# Editing a minibinder against a C_GCAxxG_C_C family protein

A cysteine on a loop marked the otherwise largely helical binding site of this target, a C_GCAxxG_C_C family protein from unclassified Chloroflexota. Every structure and binding verdict here was computed, not measured.

Target: MWEAYGLKNRDFLWAGTTFRGGIAGQQQAPCGAVSASALALGFRHRRSTADKEKAEKARSAAYEDAAELVKSFEEKFGAITCIGLLGVDFRDEEAMKQAKESKILEKKCHAQVQFAIEKLYEIEKRRA

Starting 64-residue minibinder: RYEEVLRRFRSEEDLRTLLRRLARRFPGDEDAARIVLYMFLDHLLSVQGETDPDEVEELVDEIL

The binder's third helix ran past that cysteine, C31, and along a hydrophobic surface, while its second helix covered the target from H110 to E124.

## L15->V, L22->A and F40->H

According to the prediction, L15->V, L22->A and F40->H made the starting binder worse at holding the target. The leucines had touched target H110 and I117, and F40 had rested against target A33, A36, V113 and I117. The candidate could not be placed reliably, so lost hydrophobic packing was only a plausible cause. The start remained the working design.

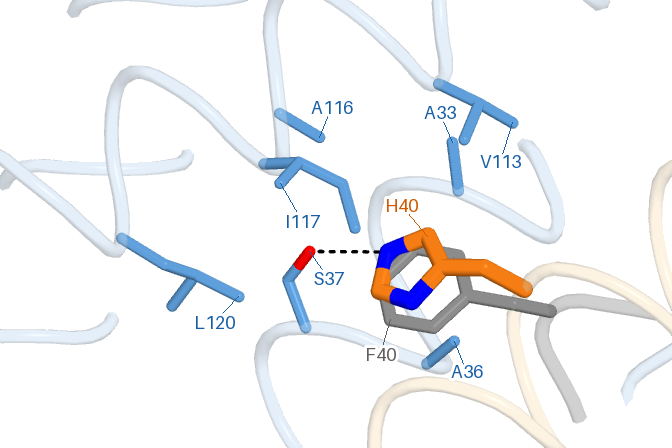
F40->H near target A36, V113 and I117, with the old side chain gray, the new one orange and target residues blue. These views use one predicted model apiece and draw its polar contacts as dashes; the discussion ignores those that don't recur across predictions.

## E12->M, R34->Q and V47->N

E12->M, R34->Q and V47->N yielded a looser predicted binder and were dropped. E12 had hydrogen-bonded to target H110, R34 had touched target N9, and V47 had met target L105 and C109. No dependable model of the new complex emerged to explain the loss.

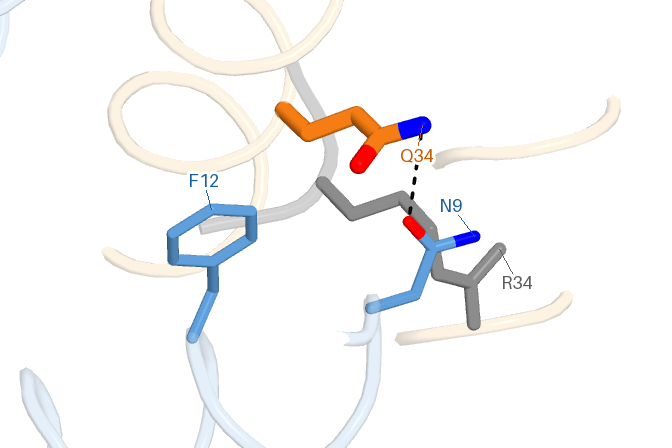
R34->Q beside target N9 and F12.

## R25->M

R25->M, in the second helix, improved modelled binding and entered the working design. Arginine had touched target Y121 and formed a salt bridge with E124; methionine lay against target L120 and E124. Binder F40 also reached L120, suggesting that nonpolar packing outweighed the charge pair.

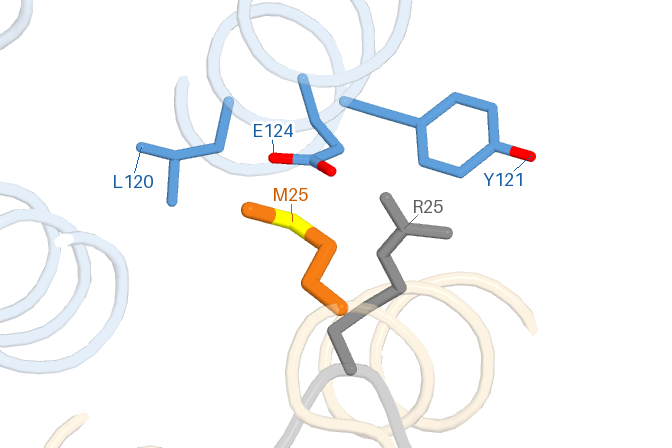
R25->M with target L120, Y121 and E124.

## D14->S

In the prediction, D14->S left the binder no better or worse at holding the target, and it was not kept. Neither side chain at this second-helix position made lasting contact with the target.

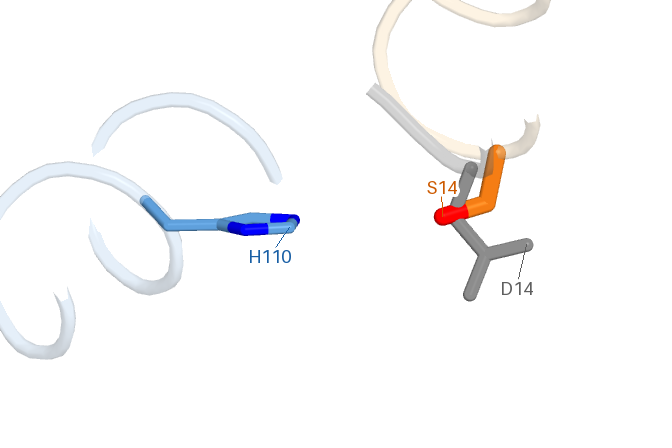
D14->S with target H110.

## Y38->F

Y38->F yielded a binder computed to match the working design, which stayed unchanged. Both rings reached from the third helix to target L13, so the hydroxyl appeared dispensable at this stage.

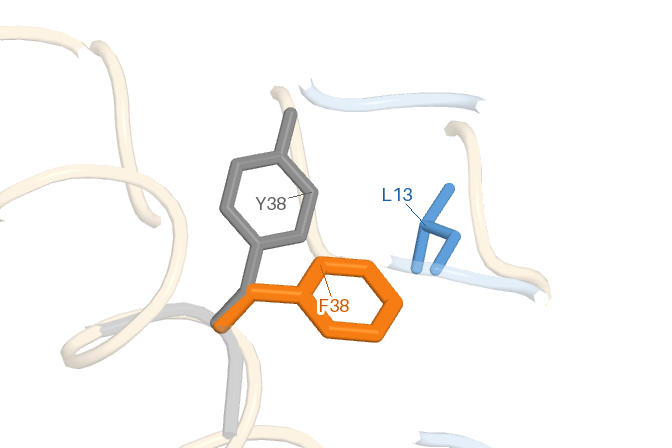
Y38->F beside target L13.

## I35->V

I35->V did essentially nothing to predicted binding and was set aside. The smaller valine preserved this third-helix position's contacts with target F12 and F43.

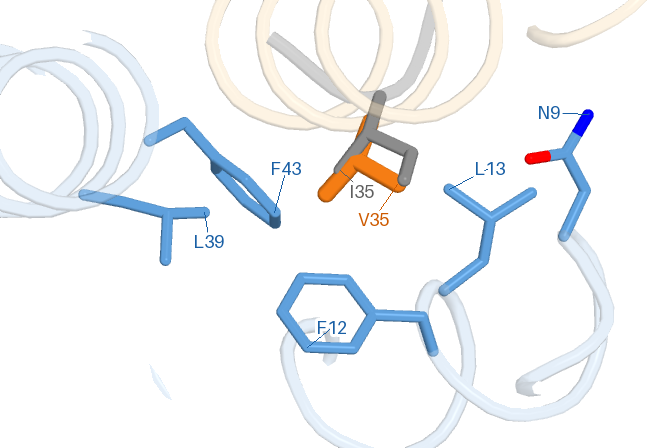
I35->V among target F12, L13, L39 and F43.

## L15->I, L18->P and D31->T

With L15->I, L18->P and D31->T, the binder was predicted to hold the target about as well as before. I15 added target V113 and Q114 to its H110 contact, whereas P18 kept target I117 but lost Q114 and E118. Binder position 31 still only grazed target N9. Gains may have offset losses, including proline's usual cost in a helix. None was kept.

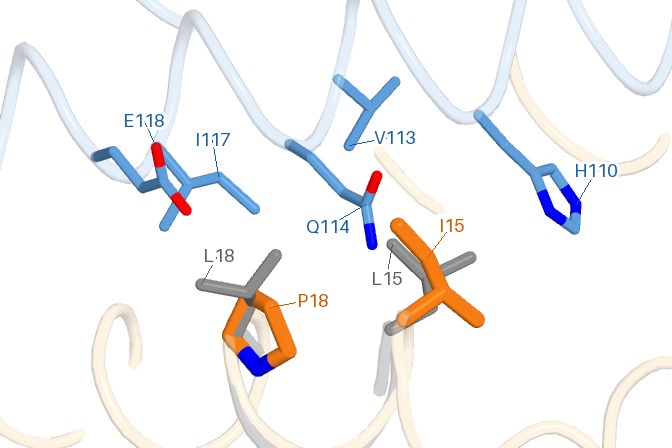
L18->P and L15->I with target H110, V113, Q114, I117 and E118.

## E30->H

E30->H gave a candidate equivalent to the working design in modelled binding, and it was not adopted. Neither residue at this third-helix position engaged the target consistently.

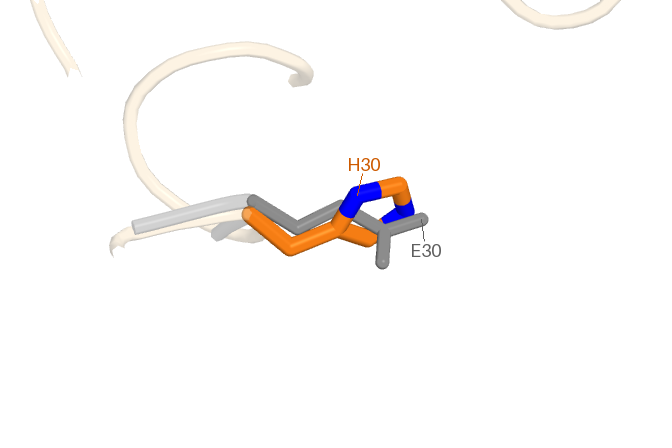
E30->H, with no target residue close enough to be drawn.

## R7->N, R21->H and L44->Q

R7->N, R21->H and L44->Q reduced predicted binding and were discarded. Position 7 stayed off the interface, and H21 lost arginine's contact with target Y121. In the third helix, Q44 gave up target V113 and hydrogen-bonded to the backbone of H110. Either packing loss could have mattered, as could the cost of burying a polar amide.

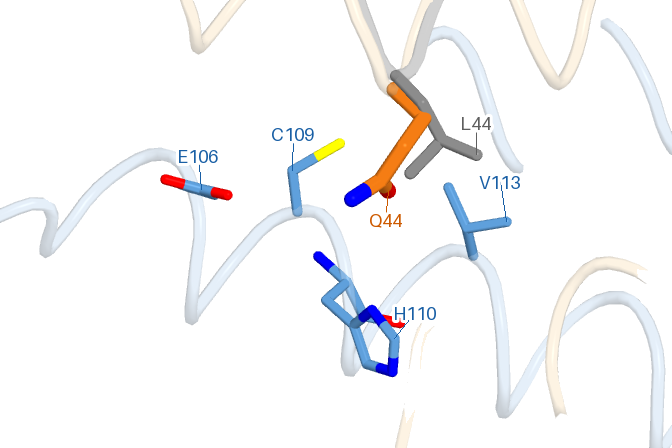
L44->Q with target E106, C109, H110 and V113.

## I35->V, H43->E and S46->G

By the prediction, I35->V, H43->E and S46->G, all in the third helix, made the binder better at holding the target, and they were carried forward. H43 had touched target G32, A33 and C109; E43 lay against C31 and G32 and hydrogen-bonded to the backbone of target G21. Carboxylates suit exposed backbone amides, which may have helped.

V35 traded target F43 for L13 and L39, while G46 only brushed target R20, where serine had packed. Since I35->V alone had been neutral, the gain probably involved the other edits.

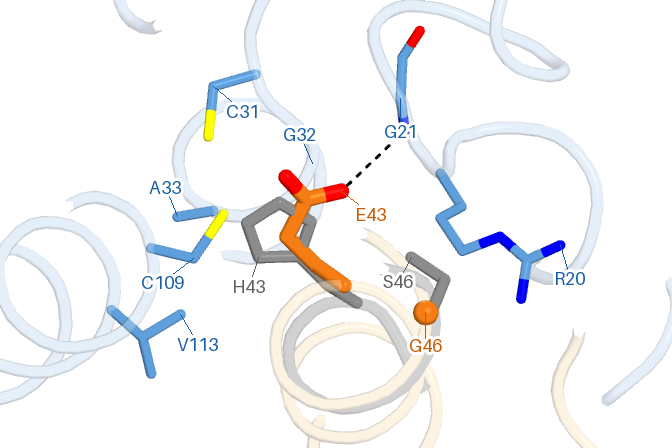
H43->E and S46->G near target R20, G21, C31 and G32.

## L44->A

L44->A yielded a tighter predicted binder and was retained. Leucine had leaned on target V113; with alanine, a backbone hydrogen bond to target H110 appeared. Binder R8, F9 and L22 gained contacts with target K103, H110 and L120, respectively. A small side chain may have allowed a closer fit than leucine or glutamine.

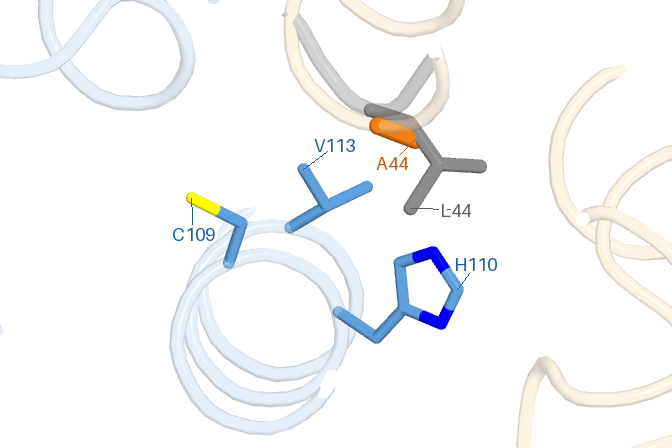
L44->A beside target C109, H110 and V113.

## R1->S, E12->N and D52->T

Together, the loop edits R1->S, E12->N and D52->T improved computed binding and joined the working design. E12 had by then lost steady contact, whereas N12 hydrogen-bonded to target H110 and Q114, and binder L15 gained packing against both. Positions 1 and 52 stayed off the interface, making the new amide the likeliest contributor, though it was never tested alone.

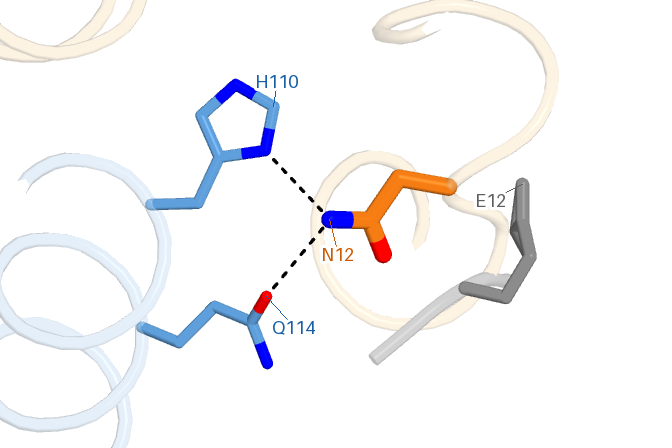
E12->N with target H110 and Q114.

## L15->N, R21->V and P53->W

L15->N, R21->V and P53->W were predicted to make the binder far worse at holding the target, and were rejected. N15 lost leucine's packing against target H110 and Q114, and binder N12 lost its bond to H110. V21 still touched target Y121, while W53, in the fourth helix, spread from target W14 onto L13 and T17. That added surface apparently could not repay the disruption around H110.

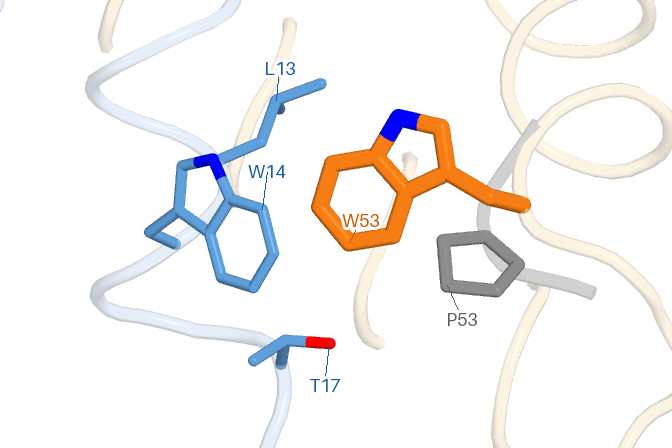
P53->W beside target L13, W14 and T17.

## N12->L, E30->N and E43->Y

N12->L, E30->N and E43->Y yielded a much looser modelled binder and were not kept. L12 gave up the hydrogen bonds to target H110 and Q114, and position 30 lost a glancing contact with target N9. Y43 packed more widely and bonded to target Q112, but forfeited the backbone bonds to G21 and G32. The lost hydrogen bonds at either position could have explained the drop.

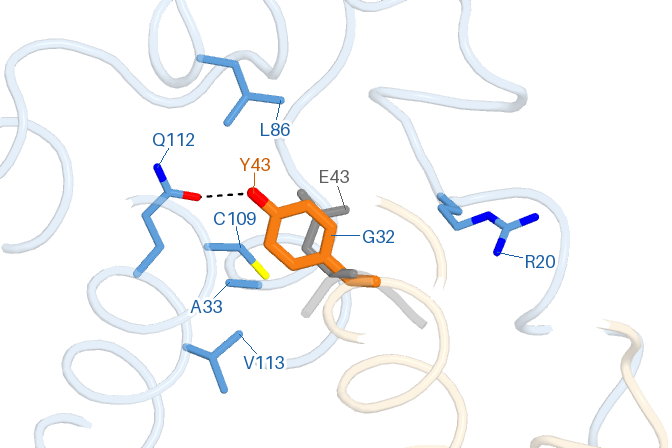
E43->Y among target G32, A33, C109, Q112 and V113.

## Y38->F, E43->Q and T51->D

Y38->F, E43->Q and T51->D reduced predicted binding, so the working design stood. F38 kept target L13 and T17 but lost G16, Q43 reproduced glutamate's contacts, and loop residue D51 turned a faint contact with target R20 into a salt bridge. These contacts did not clearly explain the decline.

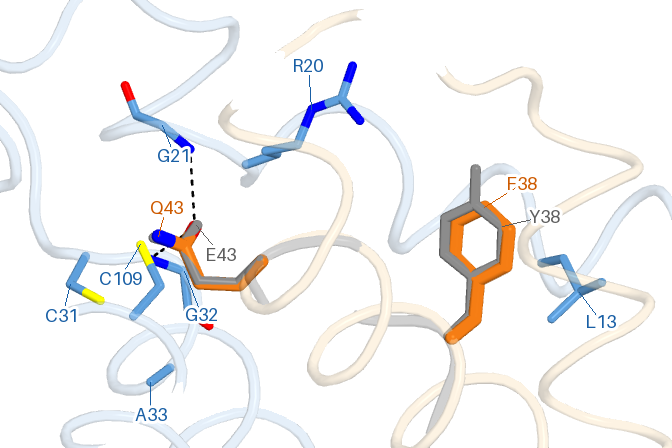
E43->Q and Y38->F with target L13, R20, G21, C31 and G32.

## L18->A

According to the prediction, L18->A made the binder better at holding the target, and it was kept. Alanine retained target I117 but released Q114 and E118, while binder L15 gained target V113 and binder N12 lost its bond to Q114. Trimming may have let the second helix settle without the backbone strain expected from proline.

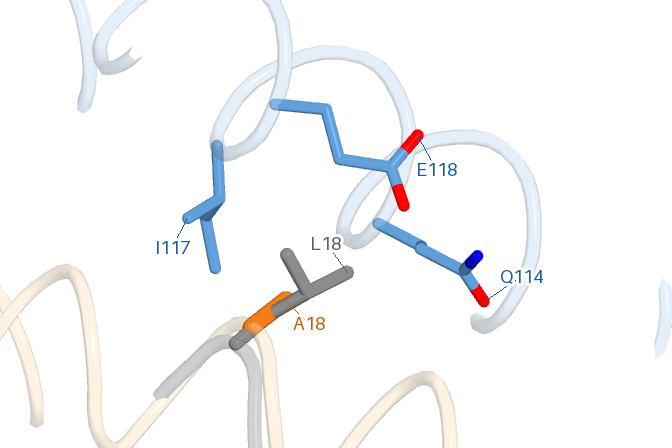
L18->A beside target Q114, I117 and E118.

## The resulting design

The L18->A candidate was the best overall, with a confidently modelled interface and far better predicted binding than the start. It also carried R1->S, E12->N, R25->M, I35->V, H43->E, L44->A, S46->G and D52->T.

Final design: SYEEVLRRFRSNEDLRTALRRLARMFPGDEDAARVVLYMFLDEALGVQGETTPDEVEELVDEIL

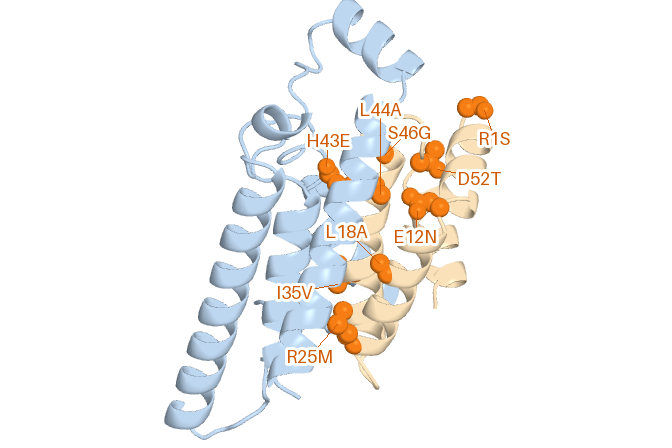
The final complex, with the target pale blue, the binder pale orange and side chains that differ from the start as orange spheres.

## What this target wants

The predictions favored a hydrophobic third helix: binder V35, V36, M39 and F40 covered a target surface formed by F12, A36, L39, F43, V113 and I117. Nonpolar L15, L19, L22 and M25 extended that cover along the target helix from H110 to E124, and alanine did better than leucine at binder positions 18 and 44.

The favored polar groups were a glutamate at binder position 43, facing the backbone of target G21 and G32, and an asparagine at 12, facing target H110, although neither was tested alone. Binder R8, D29 and D42 supplied salt bridges to target E106, R46 and R20, respectively.

The predictions disfavored candidates that put polar residues at binder positions 15, 40, 44 or 47, placed a hydrophobic residue at 12, or replaced E43, even with glutamine. Each of those warnings came from combined edits, so they marked substitutions to avoid provisionally.